Side-chain swaps in a minibinder against an Anaerococcus DUF4256 protein

The starting design is a 94-residue minibinder set against a strand of its target, a DUF4256 domain-containing protein from Anaerococcus.

Target sequence: MENHDKEFIDKLEKRFKENMDRHPSIKWDFVKSSILNDPDLYDAIYAMEETGGEPDLVDLEIFKGLVYVDLADKSPTGRRSLCYDKKARQARKENPPASSVEEEIGEFGIKLLSEDKYIALAEIATFDTKTTSWIKTPEDIRAKGGALFAGRRFDRVFVYYNSPESYYKDRGFRVYIQI

Starting design: GEDENPEVAIEVENESKALREFILEEVVAFRDRLLAEGEYTEEDFDVIVSRQPGSATILIELLKPSEKLLQKGIDLAERLEKKYGPKIVSWRIA

This is the structural model for those sequences.
């Protein structure tokens, strides 16, 4: 393991051990081995960390297994100011963003948090206290021209919708990946 | 957002879920009318909602400074408070 890989893995280990309530009874050696033996998983978590996120392991039944998810209070700047999907981006006549949330996710096992998963995570971690995040929009809502977003205000989760074409400098997105 | 813009918080407290949702529909109608009138867009403000047993909180968040938009939100909140009474609807600037 090269020195920069060791520094990355050590950072993940420290965060893991400082937040054991997110993954009770899970041993770091298992998690470390899983990451080191799966290059796509490694690369996904590394990308979260390198873009300014704070990925950590979560053991909640709603995920049906263990996941890594970015639990930084604010989405990194590079994951903000995006509309919801490619169709929305291409439909904008003025000021289209350079990308969209679903185009940024579009690969390997990485998924956008749904409303129920977002709410479950909010029970064990504090995030989006001054930002909001696009969340996975059910197809029936998207077909009717809506896209969902959520945030934390007054220590509660707030949810609403906007058109999928809209974007805002303090609206990002959060992803997870199974391990 | 990360900017410090004033917000209107509307608290709805009543055991009837149907009444709480009806009041939310009045806020949705206000939002829809503002967007349809064309002076404001979804990039000027958000409406976001939190639901709890026996209550709902509706937040009108300004994404850009606007005294005129803030006053429209206050006017809505005052109208709802007058219509339903202060035990059911209360509001504040947050």
């Amino acid at each position: 393991m090269e020195n920069h890989d060791k520094e990355f893995i050590d950072k993940l280990e420290k965060r893991f051990k400082e937040n054991m309530d997110r993954h009770p009874s899970i041993k770091w050696d298992f998690v470390k081995s899983s990451i080191l033996n799966d290059p796509d998983l490694y690369d996904a978590i590394y990308a979260m960390e390198e873009t300014g996120g704070e990925p950590d392991l979560v053991d909640l039944e709603i995920f049906k297994g263990l996941v890594y998810v970015d639990l930084a209070d604010k989405s990194p700047t590079g994951r903000r100011s995006l509309c919801y999907d490619k169709k929305a981006r291409q439909a904008r006549k003025e000021n289209p963003p350079a990308s969209s949330v679903e185009e940024e996710i579009g690969e390997f096992g990485i998924k956008l948090l749904s409303e129920d998963k977002y709410i479950a995570l909010a029970e064990i971690a504090t995030f989006d206290t001054k930002t909001t995040s696009w969340i996975k929009t059910p197809e029936d809502i998207r077909a009717k021209g809506g896209a969902l977003f959520a945030g934390r205000r007054f220590d509660r989760v707030f949810v609403y919708y906007n058109s999928p074409e809209s974007y805002y400098k303090d609206r990002g997105f959060r992803v997870y990946i199974q391990i | 957002g990360e900017d410090e813009n004033p917000e209107v918080a509307i608290e709805v407290e009543n055991e009837s879920k149907a009444l709480r949702e009806f009041i939310l529909e009045e806020v949705v109608a206000f939002r829809d009318r503002l967007l349809a009138e064309g002076e404001y867009t979804e990039e000027d403000f958000d409406v976001i909602v939190s639901r709890q047993p026996g209550s709902a909180t509706i937040l009108i968040e300004l994404l850009k400074p606007s005294e005129k938009l803030l006053q429209k939100g206050i006017d809505l909140a005052e109208r709802l408070e007058k219509k339903y009474g202060p035990k059911i609807v209360s509001w504040r600037i947050a």

Every structure and outcome here is a computational prediction, and none comes from an experiment. The binder's second strand makes a backbone hydrogen bond with target Val159, while side chains from its sheet meet target Phe149, Phe154, Phe158 and Tyr160. Its acidic N-terminal loop lies near target lysines and an arginine. Each round swaps binder residues in the baseline, the best design so far.

Round 1. What does p.Val49Ala + p.Gln52Glu + p.Arg92Lys do? In the binder's sheet, Val49 bonds backbone to backbone with target Val159 and touches target Tyr160, Gln52 meets target Arg156, and Arg92 meets target Phe154. Prediction: The set is very damaging, leaving no reliable binding arrangement. Alanine may support strand pairing poorly, but no swap is isolated.

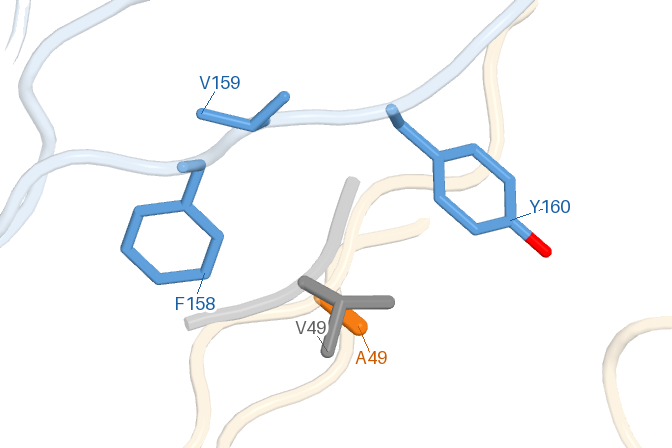
The p.Val49Ala site with target Phe158, Val159 and Tyr160, showing the old side chain in gray, the new in orange and target residues in blue. Dashes in these pictures mark polar contacts in a single prediction; the text goes by what most predictions agree on, which may be fewer bonds.

Round 2. How does p.Ala9Asp + p.Val49Met + p.Leu59Met fare? Binder Ala9 grazes target Phe154, Val49 pairs with target Val159, and Leu59 rests against target Arg153, Phe154 and Phe158. Prediction: It is far inferior by the score and cannot be placed reliably. Either charge beside an aromatic ring or the flexible methionines could be responsible.

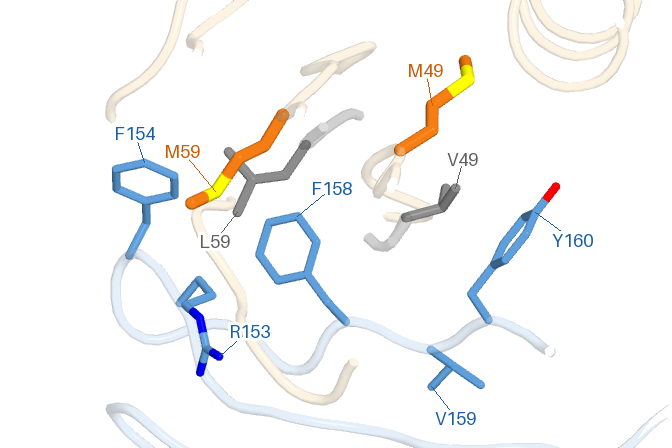
Swaps p.Leu59Met + p.Val49Met, overlaid on the earlier pose, with target Arg153, Phe154, Phe158, Val159 and Tyr160.

Round 3. What follows from p.Ala94Gly? This fourth-strand alanine touches target Phe154. Prediction: The swap is severely damaging, and the complex becomes uncertain. Glycine lacks the methyl group, which probably costs a nonpolar contact and loosens the strand's end.

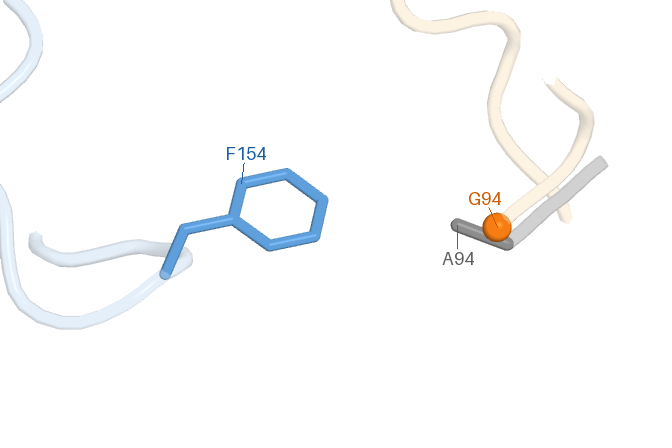
The p.Ala94Gly site beside target Phe154.

Round 4. What does p.Glu4Asp do? This loop glutamate has no lasting target contact. Prediction: The swap is advantageous and enters the baseline. Asp4 forms a salt bridge with target Lys130, perhaps because the shorter side chain holds the same charge in a better position.

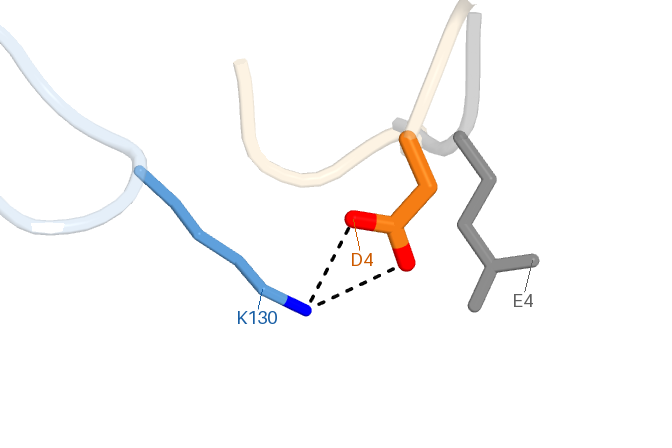
The p.Glu4Asp site beside target Lys130.

Round 5. How does p.Leu59Phe compare? The third-strand leucine lies against target Arg153, Phe154 and Phe158. Prediction: By the score it is far inferior, with no dependable placement. A rigid ring may be too bulky for this space.

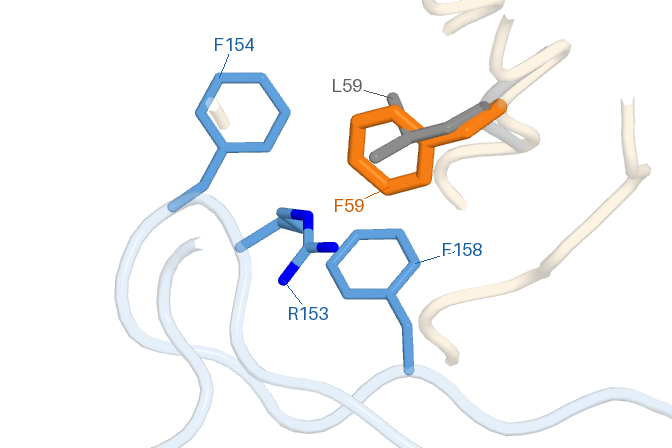
Swap p.Leu59Phe, overlaid on the earlier pose, with target Arg153, Phe154 and Phe158.

Round 6. What comes of p.Glu42Leu + p.Ile48Leu + p.Leu59Ile? Binder Glu42 hydrogen-bonds to target Ser163, Ile48 touches target Phe149, Phe158 and Tyr160, and Leu59 also meets target Phe158. Prediction: The combination is highly damaging and leaves the interface unresolved. Leucine cannot replace glutamate's hydrogen bonds, though altered branching in the sheet may also matter.

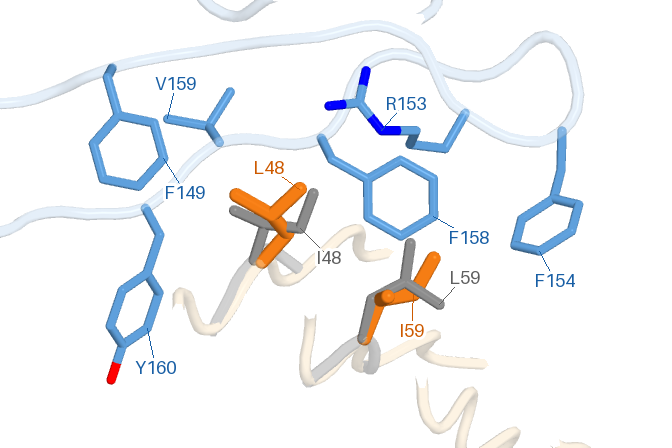
Swaps p.Ile48Leu + p.Leu59Ile, overlaid on the earlier pose, with target residues including Phe149, Phe154, Phe158 and Tyr160.

Round 7. What about p.Glu7Ile + p.Glu42Ala? Binder Glu7 brushes target Phe154, while Glu42 reaches from a loop to target Asn162, Ser163 and Ser166. Prediction: The pair is far inferior by the score, without a trustworthy complex. Losing the hydrogen bonds to target Ser163 is a plausible cause, though this round cannot separate the swaps.

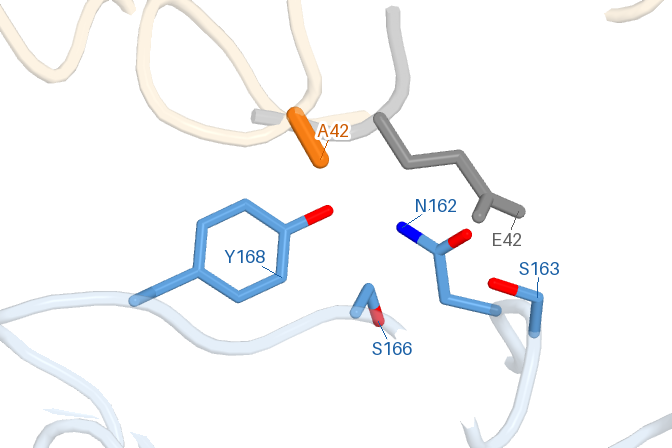
The p.Glu42Ala site with target Asn162, Ser163, Ser166 and Tyr168.

Round 8. How does p.Thr57Val fare? This third-strand threonine touches target Phe158. Prediction: The swap is very damaging, and the binder's position becomes uncertain. Valine has a similar shape, so the hydroxyl probably matters. Thr57 hydrogen-bonds to target Arg156 in the starting model, although that bond is not evident in this baseline.

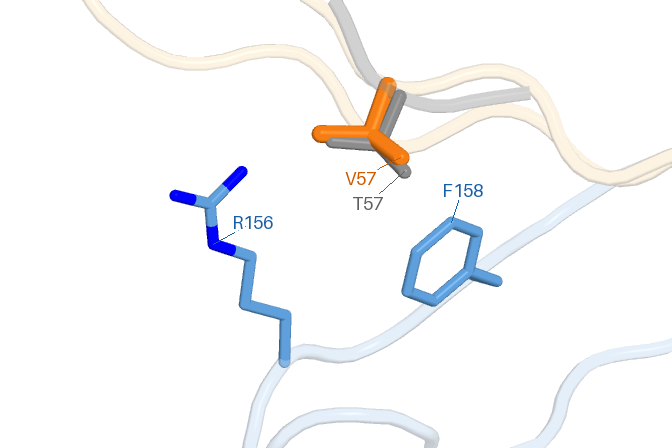
The p.Thr57Val site with target Arg156 and Phe158.

Round 9. What does p.Leu63Tyr do? This loop leucine leans on target Tyr168. Prediction: It is severely damaging, and no reliable arrangement emerges. Tyrosine's bulk or polar tip may fit poorly here.

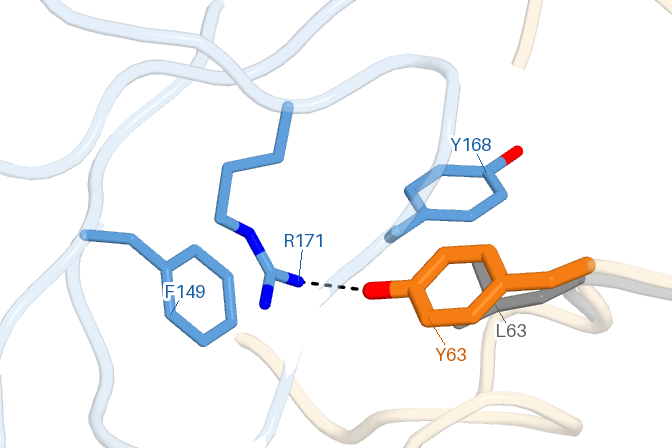
The p.Leu63Tyr site with target Phe149, Tyr168 and Arg171.

Round 10. What follows from p.Asp3Asn + p.Glu42Asp? Binder Asp3 forms a salt bridge with target Lys169, and Glu42 bonds to target Ser163. Prediction: The variant is far inferior by the score, its placement unclear. Lost charge at position 3, shorter reach at position 42, or both could explain this.

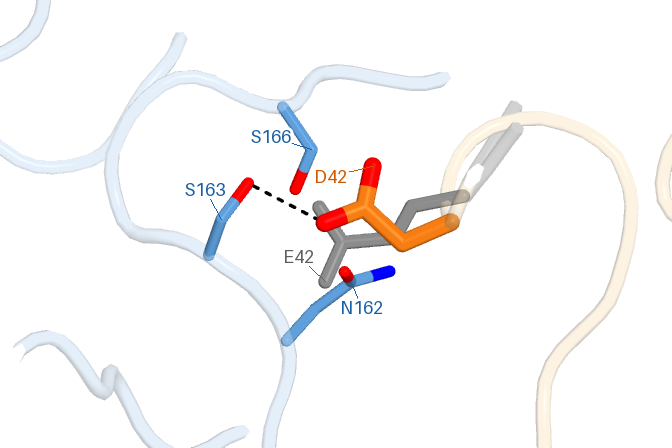
The p.Glu42Asp site with target Asn162, Ser163 and Ser166.

Round 11. How does p.Glu7Ile + p.Phe22Lys compare? Glu7, in the binder's first strand, skims target Phe154, and Phe22, in its first helix, has no steady target partner. Prediction: The pair is superior by the score and joins the baseline. Ile7 grazes target Arg153, while Lys22 makes no lasting contact. Binder Asn5 gains a hydrogen bond to target Tyr168, but Val47 and Gln52 lose touch with target Tyr160 and Arg156, respectively. These contacts do not clearly explain the gain. Ile7's presence does point toward p.Glu42Ala as the problem in round 7.

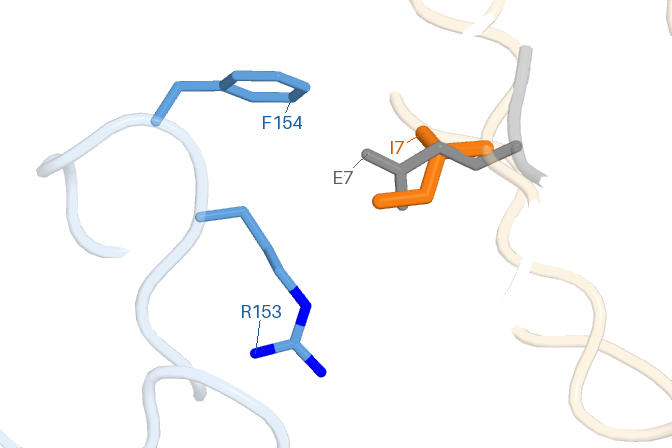
The p.Glu7Ile site with target Arg153 and Phe154.

Round 12. What comes of p.Gly1Asn + p.Asn5Tyr + p.Glu42Thr? The original loop residues hydrogen-bond to target Lys130, Tyr168 and Ser163, respectively. Prediction: Together the swaps are highly damaging, yielding no dependable complex. Several polar links may be disturbed at once.

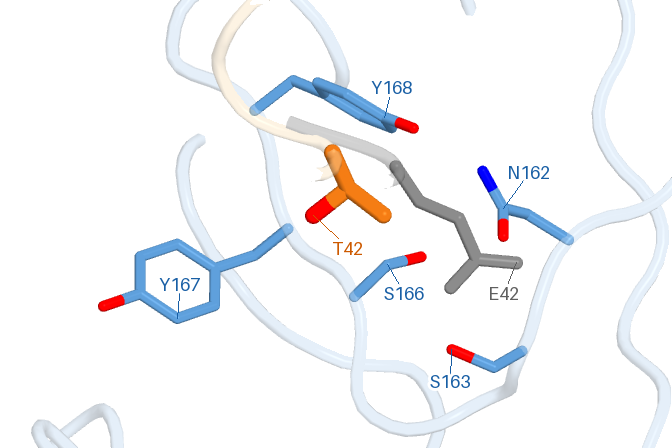
The p.Glu42Thr site with target Asn162, Ser163, Ser166, Tyr167 and Tyr168.

Round 13. What about p.Asp4Trp + p.Asp46Ser + p.Leu63Phe? Binder Asp4 pairs with target Lys130, and Leu63 meets target Tyr168. Binder Asp46 touches target Phe149, hydrogen-bonds to target Asn162 and forms a salt bridge with target Arg171. Prediction: This set is far inferior by the score. Trp4 has no steady partner, Ser46 keeps only target Phe149, and Phe63 still meets target Tyr168. Binder Gly1 and Glu2 also lose bonds to target Lys130, Arg80 and Asp170, suggesting that a loosened N-terminal loop contributes.

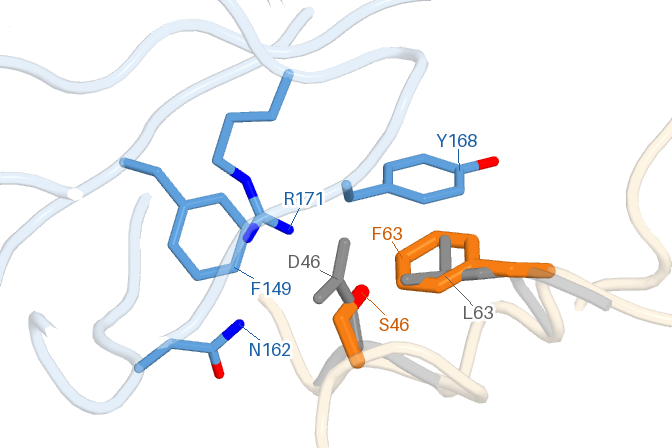
Swaps p.Asp46Ser + p.Leu63Phe with target Phe149, Asn162, Tyr168 and Arg171.

Round 14. What does p.Gly1Asp do? The glycine shares a backbone hydrogen bond with target Lys130. Prediction: The swap is tolerated, scoring about the same, and the baseline stays. Asp1 only brushes target Lys169, and binder Glu2 loses its hydrogen bond to target Asp170. Both lost bonds therefore seem dispensable here.

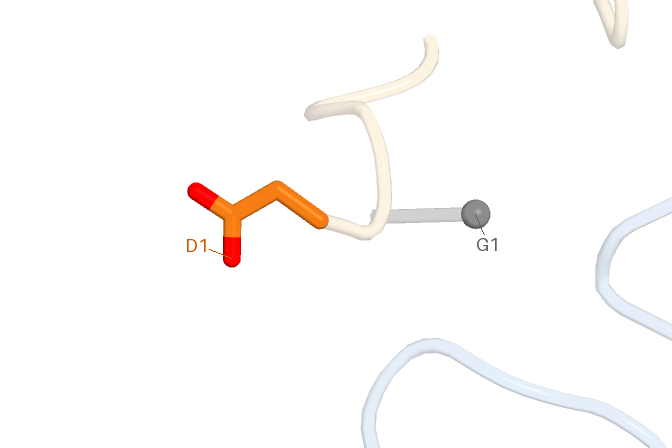
The p.Gly1Asp site, with the old binder overlaid on the new pose and no target residue close enough to draw.

Round 15. How does p.Asp46Met + p.Ile48Met + p.Val49Ile fare? Along the binder's second strand, Asp46 contacts target Phe149, Asn162 and Arg171, Ile48 meets target Phe149, Phe158 and Tyr160, and Val49 engages target Val159 and Tyr160. Prediction: The trio is advantageous and is carried forward. Met46 gives up the polar bonds and lies against target Thr132 and Phe149. Met48 touches both of those plus target Arg153 and Phe158, while Ile49 keeps valine's contacts. Binder Ala9 and Val47 now rest on target Phe154 and Tyr160, respectively. Broader nonpolar contact may explain the gain, but no single swap can take the credit.

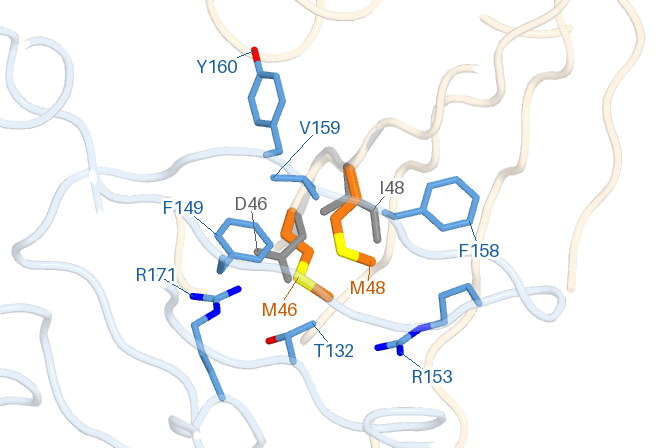
Swaps p.Ile48Met + p.Asp46Met with target residues including Thr132, Phe149, Arg153, Phe158 and Arg171.

Round 16. What follows from p.Met48Asn? The methionine touches target Thr132, Phe149, Arg153 and Phe158. Prediction: The swap is tolerated, roughly level by the score, and is not kept. Asn48 contacts target Phe158 and Val159 and hydrogen-bonds to the backbone of target Val159 and Tyr160, which may offset the lost packing.

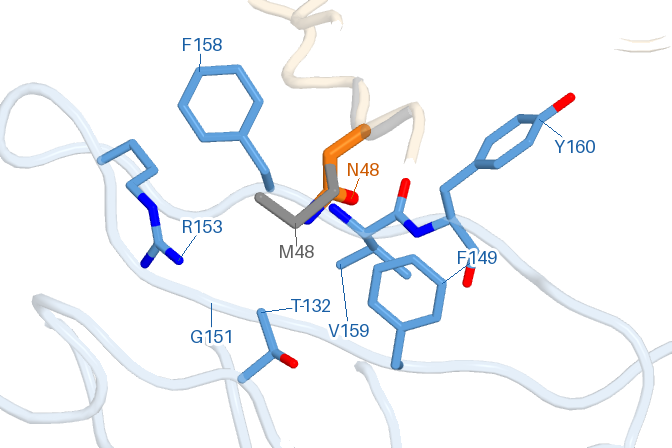
The p.Met48Asn site with target residues including Thr132, Phe149, Phe158, Val159 and Tyr160.

The best design is the round 15 baseline, p.Glu4Asp + p.Glu7Ile + p.Phe22Lys + p.Asp46Met + p.Ile48Met + p.Val49Ile. It is far superior to the start by the score, and its interface is modelled with confidence.

Final design: GEDDNPIVAIEVENESKALREKILEEVVAFRDRLLAEGEYTEEDFMVMISRQPGSATILIELLKPSEKLLQKGIDLAERLEKKYGPKIVSWRIA

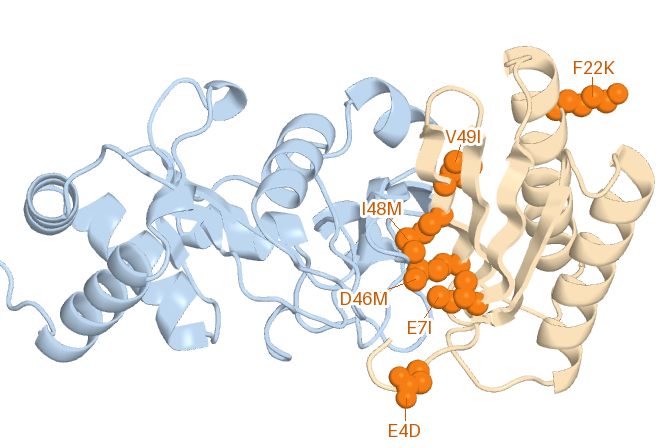
The final complex, with the target pale blue, the binder pale orange and side chains that differ from the start as orange spheres.

For this target, the predictions favor a paired strand with nonpolar side chains covering the nearby aromatic rings. Binder position 49 appears to suit valine or isoleucine, whose branching favors strands. Methionines at 46 and 48 do well alongside Ile49, although 48 also accepts an asparagine that bonds to the target backbone. Binder Thr57, Leu59, Leu63 and Ala94 are best retained against target Phe158, Phe154 and Tyr168.

Around this core, the predictions favor binder Asp4 facing target Lys130 and binder Glu42 reaching target Ser163, though the evidence for Glu42 comes only from combined swaps. They argue against aromatic rings at binder position 59, tyrosine at 63, removing the hydroxyl at 57 and glycine at 94.